How can a binder cover exposed hydrocarbon while also satisfying the charged and polar groups around it? That is the problem a nanobody faces at this largely helical site on a GntR-family transcriptional regulator from Bacillota. Every structure and binding outcome here comes from computation, not measurement.

Target: MQFDSSIPIYLQVSEAIKQDIVAGRRLSGDKLPSGRELALLYRINPNTAARVYQVLESEGVCISRRGLGTFVREDGDLAERIRREMAEENIDRFVSSMREMGFGKEEILVMVQEAL

Starting nanobody: QVQLVESGGGLVQAGGSLRLSCAASGFTFSRPVMAWFRRAPGKEREFVAAISRDGDIPFYTDSVKGRFTISRDHAKNTVSLQMNSLRPEDTAVYYCAAGRGSSLYPLLLAYWGQGTRVTVSA

Co-folded model of the target and the binder:
Amino acid sequence: MQFDSSIPIYLQVSEAIKQDIVAGRRLSGDKLPSGRELALLYRINPNTAARVYQVLESEGVCISRRGLGTFVREDGDLAERIRREMAEENIDRFVSSMREMGFGKEEILVMVQEAL
Amino acid sequence: QVQLVESGGGLVQAGGSLRLSCAASGFTFSRPVMAWFRRAPGKEREFVAAISRDGDIPFYTDSVKGRFTISRDHAKNTVSLQMNSLRPEDTAVYYCAAGRGSSLYPLLLAYWGQGTRVTVSA
Repeated sequence: MQFDSSIPIYLQVSEAIKQDIVAGRRLSGDKLPSGRELALLYRINPNTAARVYQVLESEGVCISRRGLGTFVREDGDLAERIRREMAEENIDRFVSSMREMGFGKEEILVMVQEAL
Repeated sequence: QVQLVESGGGLVQAGGSLRLSCAASGFTFSRPVMAWFRRAPGKEREFVAAISRDGDIPFYTDSVKGRFTISRDHAKNTVSLQMNSLRPEDTAVYYCAAGRGSSLYPLLLAYWGQGTRVTVSA
């Protein structure tokens, strides 16, 4: 995985794990790699790997169980929730960018309709 | 329309302190993820600190850990950055940013302020 130097590595790895969940490569309730295993998988140091799980836990994606490890949260709607949040964030960025260029609501709607 | 307005920038001597504030308005959703970024002269914008939507969990870039504290007032939708032990390399324009979802990933933050300048003299 190539990393963007302007963004903390642990945020980029956290996003990649969420993409795996949306794609179905990691499922609700799955055990996630240990911090050491995650560090080897992504070629990051163990401290960075620990921060990945702190981010994912703060976002409601995973849960740490003492003595058992870190797991994808047991939530049958998790992948759909992540996918919906990602879509809404993309739409927010798109609309914000278009408004900065001076486009109004009606212009944006027409342009999106034509692109579909 | 969402607006983010930063304040509290200025000129300070090394070792000094400043408190930045970001006033947020116009959101159609409650409890945004909020963050601070900065751009030093000749450099790309870089992440400084973020505070999670739920639980107010702070995250910091390594160079500011222990010196900067991010905090939030939920009633006012404001976020603050207390900057202590300032150094000349902290000189930058500081930007407030916000996003709708739970994600702390900076490329997903849709709303940005215009920035406030912080200058730290030797």

Each design alters the parent sequence, meaning the best nanobody so far. Residues belong to the binder unless assigned to the target, and numbering is sequential along each chain.

What is the net effect of F to W at position 59 with S to H at position 102?

Result: A large predicted loss in binding. F59 in CDR2 lies against target Y10, Q54, V55 and S58, while S102 in CDR3 touches target E59 and hydrogen-bonds to target E85. Both replacements are bulkier, but the design has no reliable pose and neither can be singled out.

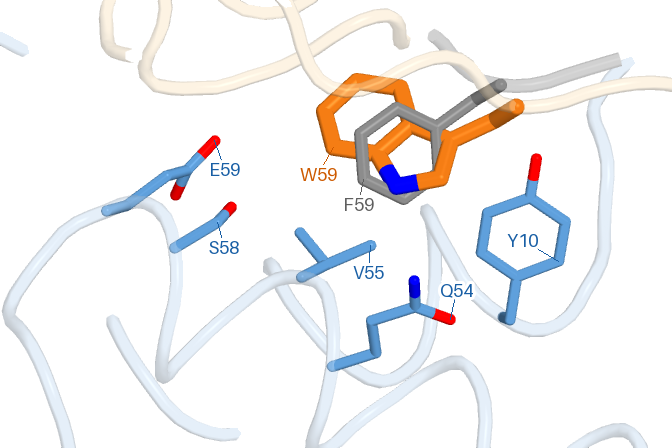
F to W at position 59, with the old side chain gray, the new orange, and target Y10, Q54, V55, S58 and E59 blue. Each close-up shows one of several predicted models, with close polar atoms joined by dashes; some don't hold up in repeat predictions, and the text doesn't count them.

Which way does affinity move with G to K at position 99?

Result: It is predicted to stay about level. The glycine has no stable target contact, whereas lysine forms a salt bridge with target E89. The backbone of G101 loses its hydrogen bond to that glutamate, perhaps offsetting the benefit. The parent sequence stays.

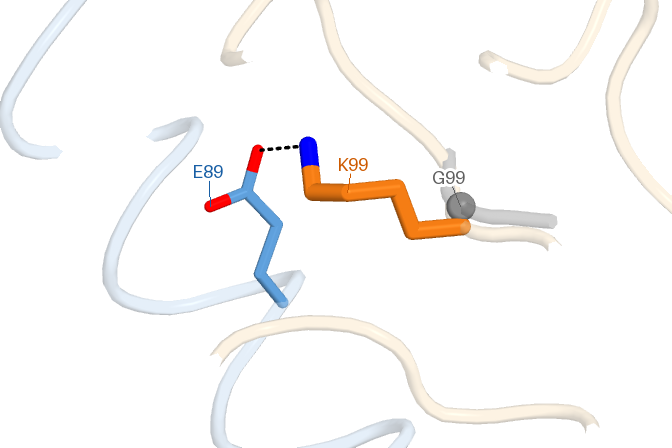
G to K at position 99, with target E89.

Is the binder worse after D to T at position 54 and P to R at position 106?

Result: Yes, it is predicted to bind worse. D54 only grazes target S58, while P106 rests on target I7 and L11. Arginine may suit that nonpolar patch poorly, though the pose is uncertain and the substitutions are not separated.

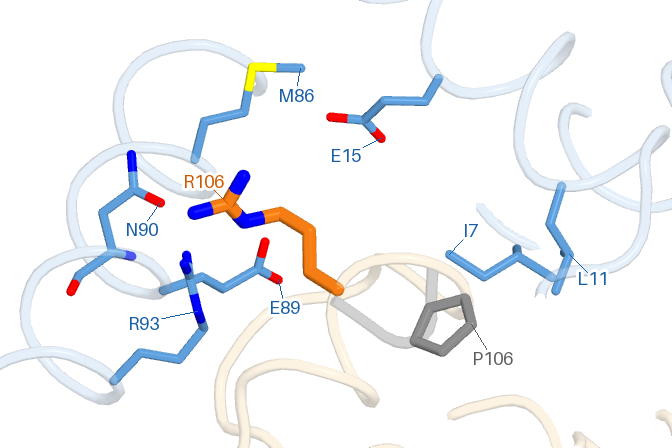
P to R at position 106, overlaid on the parent pose near target I7 and L11.

Does L to F at position 109 give a better, worse or equivalent binder?

Result: A better binder, by prediction. Either side chain merely brushes target R93, so direct contact does not explain the gain. Phenylalanine may adjust CDR3, where hydrogen bonds shift: Y111 gains one to target D92, for example, and L107 loses one to target R93. This design becomes the parent sequence.

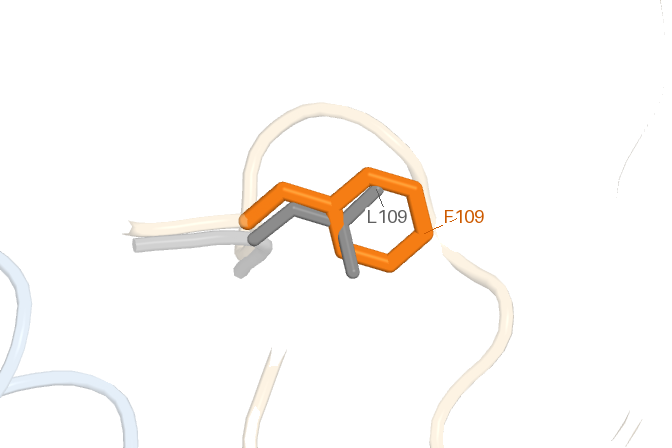
L to F at position 109, with no target residue near enough to draw.

What happens with F to Y at position 59 and A to D at position 110?

Result: Predicted binding gets much weaker, and no dependable pose emerges. F59 meets target Q54, V55 and S58, and A110 sits against target D92 and R93. Burying a hydroxyl could be costly, as could placing aspartate beside aspartate.

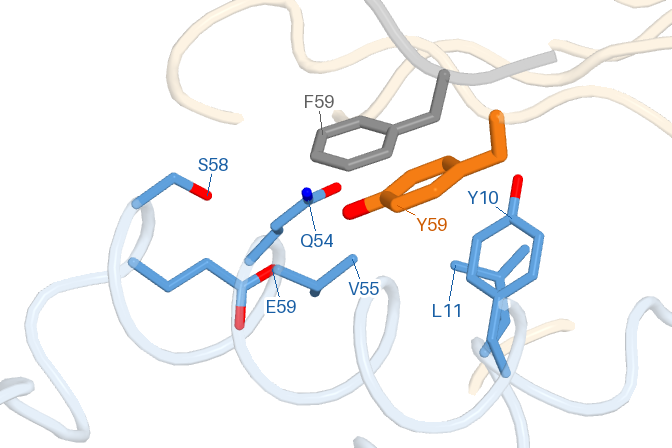
F to Y at position 59, with target Y10, Q54, V55 and S58.

Is F to Q at position 109 an upgrade?

Result: No, a steep predicted downgrade. F109 hardly reaches target R93, yet with glutamine the complex cannot be modelled confidently. Since phenylalanine beats leucine and glutamine fares badly, a hydrophobic residue here probably supports the loop's own shape.

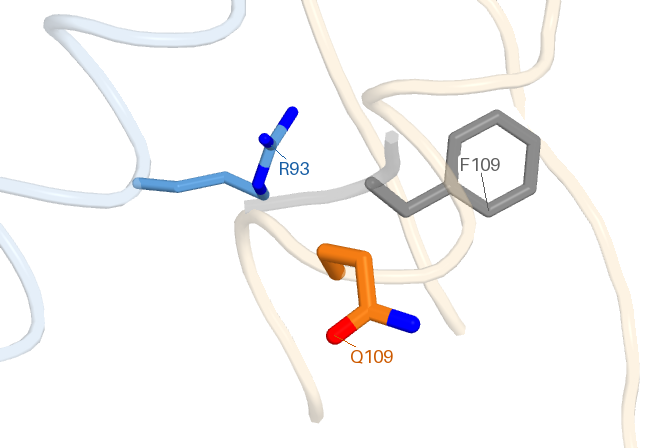
F to Q at position 109, overlaid on the parent pose near target R93.

What is the net effect of R to Y at position 53 with L to Y at position 108?

Result: A large net loss in computed binding. In the parent sequence, R53 in CDR2 forms a salt bridge with target E85, and L108 leans on target E89. Lost charge, added bulk or both may be responsible; the new pose is too uncertain to tell.

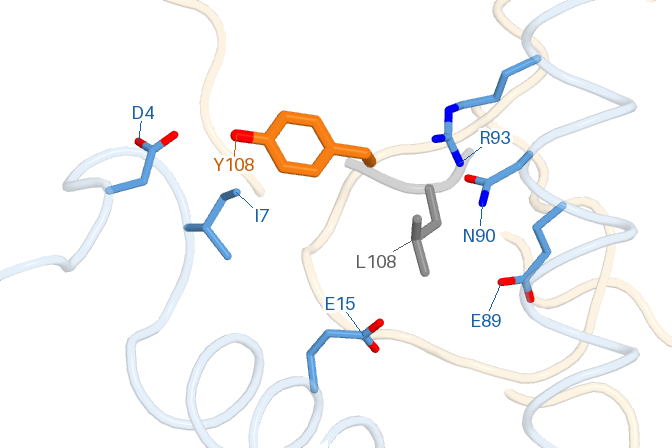
L to Y at position 108, overlaid on the parent pose near target E15, E89 and R93.

Where does affinity go with R to L at position 53 alone?

Result: Sharply downward in the prediction, with no trustworthy pose. Leucine, like tyrosine, cannot keep the salt bridge to target E85, which suggests that this acid needs a positive partner.

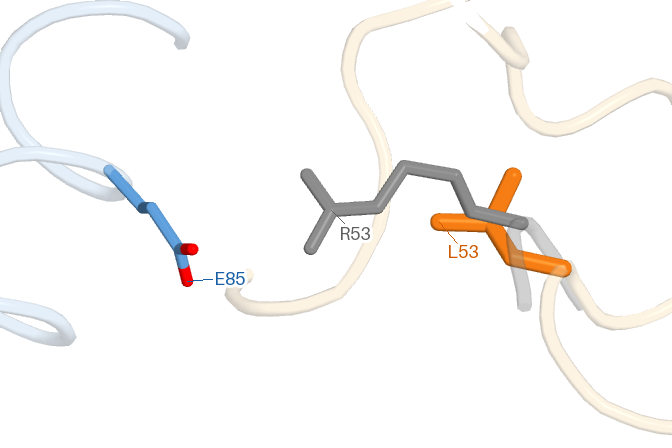
R to L at position 53, with target E85.

Is the binder worse after Y to D at position 111?

Result: Yes, it is expected to bind far worse. Y111 lies against target D92 and hydrogen-bonds to it. The new arrangement is unresolved, but aspartate removes the ring and probably repels that carboxylate.

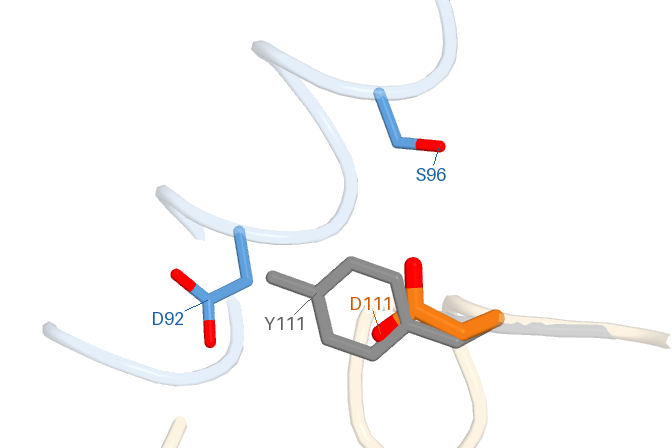
Y to D at position 111, overlaid on the parent pose near target D92 and S96.

How does L to F at position 107 rate: better, worse or equivalent?

Result: Worse in predicted binding. L107 contacts target I7, and the phenylalanine design has no convincing pose. A rigid ring may fit here less readily than an aliphatic chain.

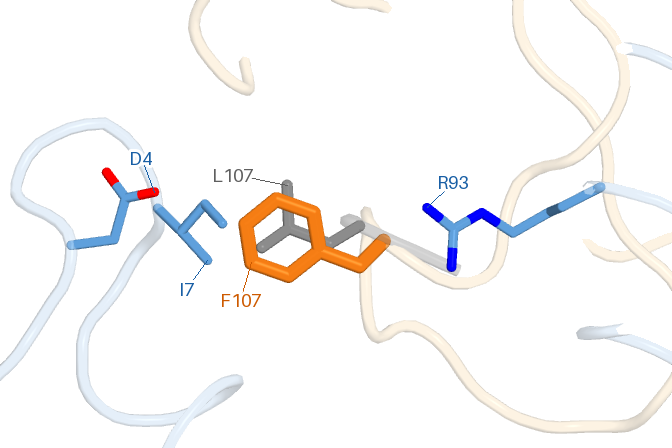
L to F at position 107, with target D4, I7 and R93.

What happens with I to Y at position 57 and L to H at position 108?

Result: Modelled binding weakens. Tyrosine preserves the contact with target S58, while histidine stays against target E89 and adds hydrogen bonds to target E15 and E89. These contacts do not explain the decline, though new hydrogen bonds need not repay the cost of stripping water from polar groups.

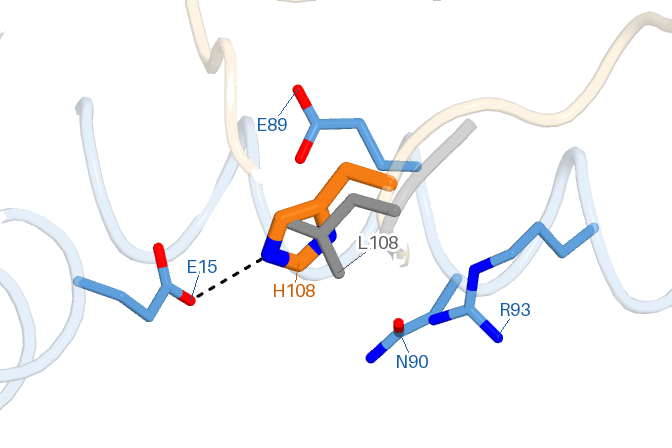
L to H at position 108, with target E15, E89, N90 and R93.

Is G to K at position 99 with L to K at position 107 an upgrade?

Result: Yes, a large predicted upgrade. K99 again pairs with target E89, where glycine offers no steady contact. K107 retains leucine's contact with target I7 and adds a salt bridge to target D4, fitting lysine's combination of hydrocarbon stem and charged tip. The earlier neutral result for K99 points toward K107, but that design lacks F109, so the substitutions may cooperate. Both lysines enter the parent sequence.

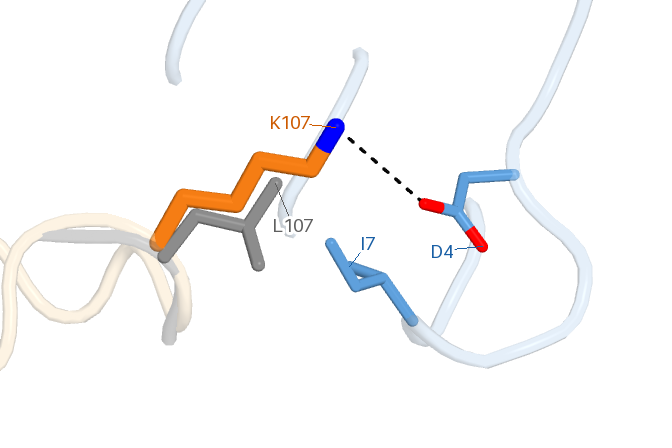
L to K at position 107, with target D4 and I7.

What is the net effect of S to N at position 103 with P to W at position 106?

Result: A heavy loss in predicted binding. S103 hydrogen-bonds to target E15 and K18, and P106 covers target I7 and L11 while restraining the backbone. Larger residues may crowd the interface or reshape the loop, but no reliable pose shows which substitution matters.

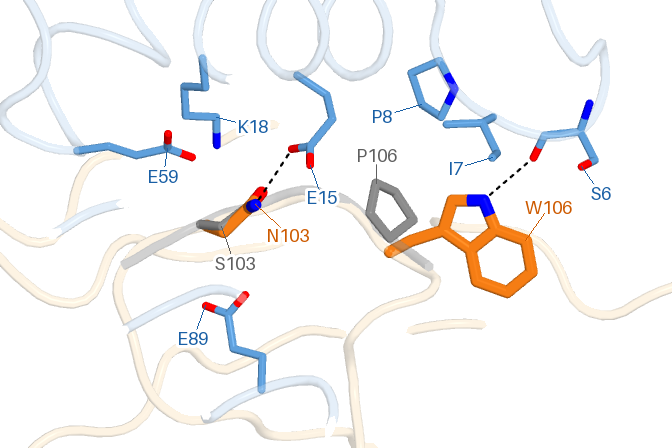
S to N at position 103 and P to W at position 106, with target I7, E15 and K18.

Which way does affinity move with S to R at position 102?

Result: Upward, as predicted binding improves. Arginine keeps the contact with target E59 and the backbone hydrogen bond to target E85, and its side chain now forms a salt bridge with the latter, while R53 loses its own. This pairing seems to outweigh the nearby positive charge of target R81, which R102 also touches. R102 is carried forward.

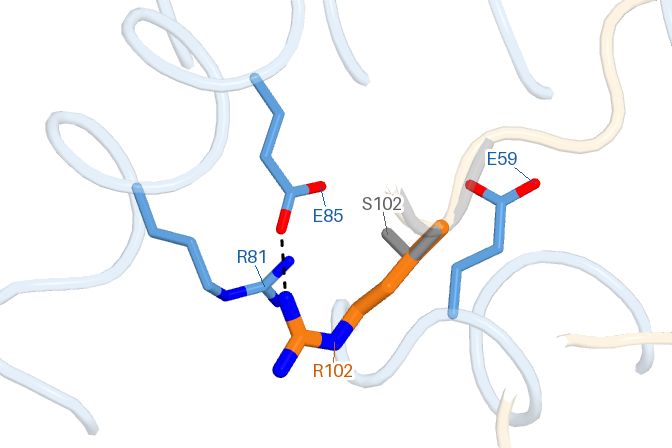
S to R at position 102, with target E59, R81 and E85.

Is the binder worse after Y to V at position 105?

Result: Yes, its computed binding is far worse. Tyrosine spans target I7, L11, Q12 and E15, of which valine reaches only the last. Framework contacts with target S6 also disappear, suggesting that the ring helps seat the wider interface.

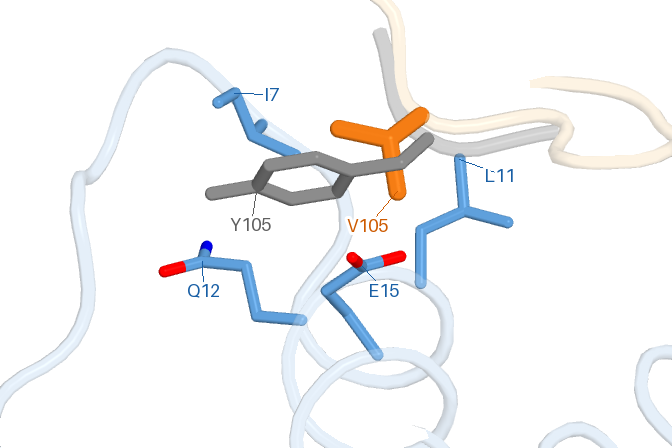
Y to V at position 105, with target I7, L11, Q12 and E15.

Does F to I at position 59 make a better, worse or equivalent binder?

Result: A worse binder in the model. Isoleucine touches target Y10 and L11 but gives up target Q54, V55 and S58, and the framework loses contact with target S6. Phenylalanine's flat ring apparently covers this surface better than a short, branched chain.

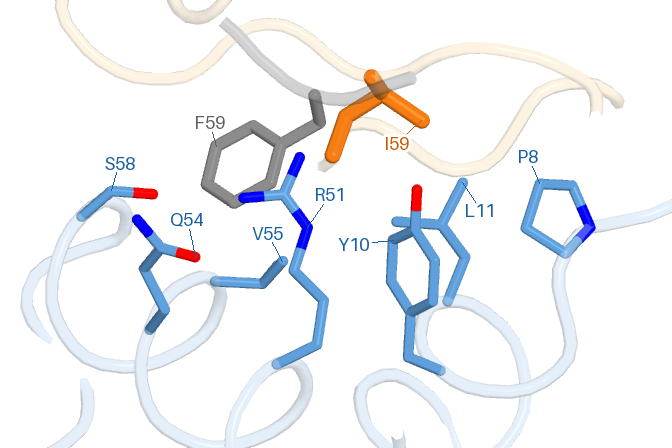
F to I at position 59, with target Y10, L11, Q54, V55 and S58.

The best design overall carries G to K at position 99, S to R at position 102, L to K at position 107 and L to F at position 109. Its interface is modelled confidently, and it is predicted to bind far better than the start.

Final nanobody: QVQLVESGGGLVQAGGSLRLSCAASGFTFSRPVMAWFRRAPGKEREFVAAISRDGDIPFYTDSVKGRFTISRDHAKNTVSLQMNSLRPEDTAVYYCAAKRGRSLYPKLFAYWGQGTRVTVSA

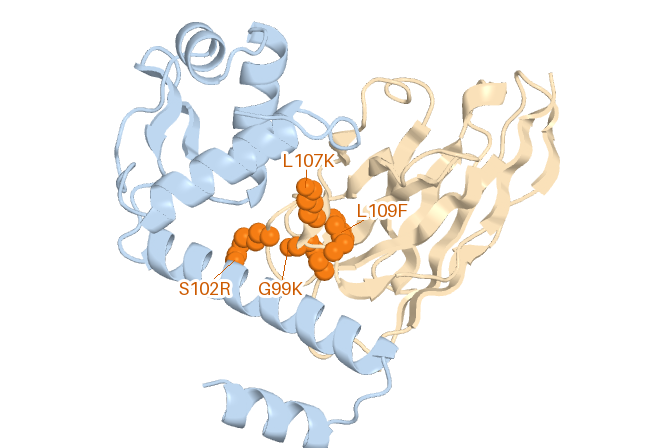
The final complex, with the target pale blue, the binder pale orange, and side chains that differ from the start as orange spheres.

The predictions favor a binder that meets this target's acids with long, positive side chains: R102 at target E85, K107 at target D4 and the unchanged R100 at target D92. K99 pairs with target E89, though it shows no benefit alone. For the less polar surface, they favor phenylalanine at position 59 against target Y10 and V55, and tyrosine at 105 beside compact proline at 106 over target I7 and L11. They also prefer tyrosine at 111 against target D92, and a large hydrophobic residue at 109 despite its minimal contact.

They disfavor replacing the rings at 59 or 105 with smaller branched chains, or placing phenylalanine at 107, glutamine at 109 or an acid near target D92. Removing R53 while it is the partner of target E85 also fares badly. Bulkier residues at 103 and 106 and rings at 108 look unpromising, although that evidence comes only from paired substitutions.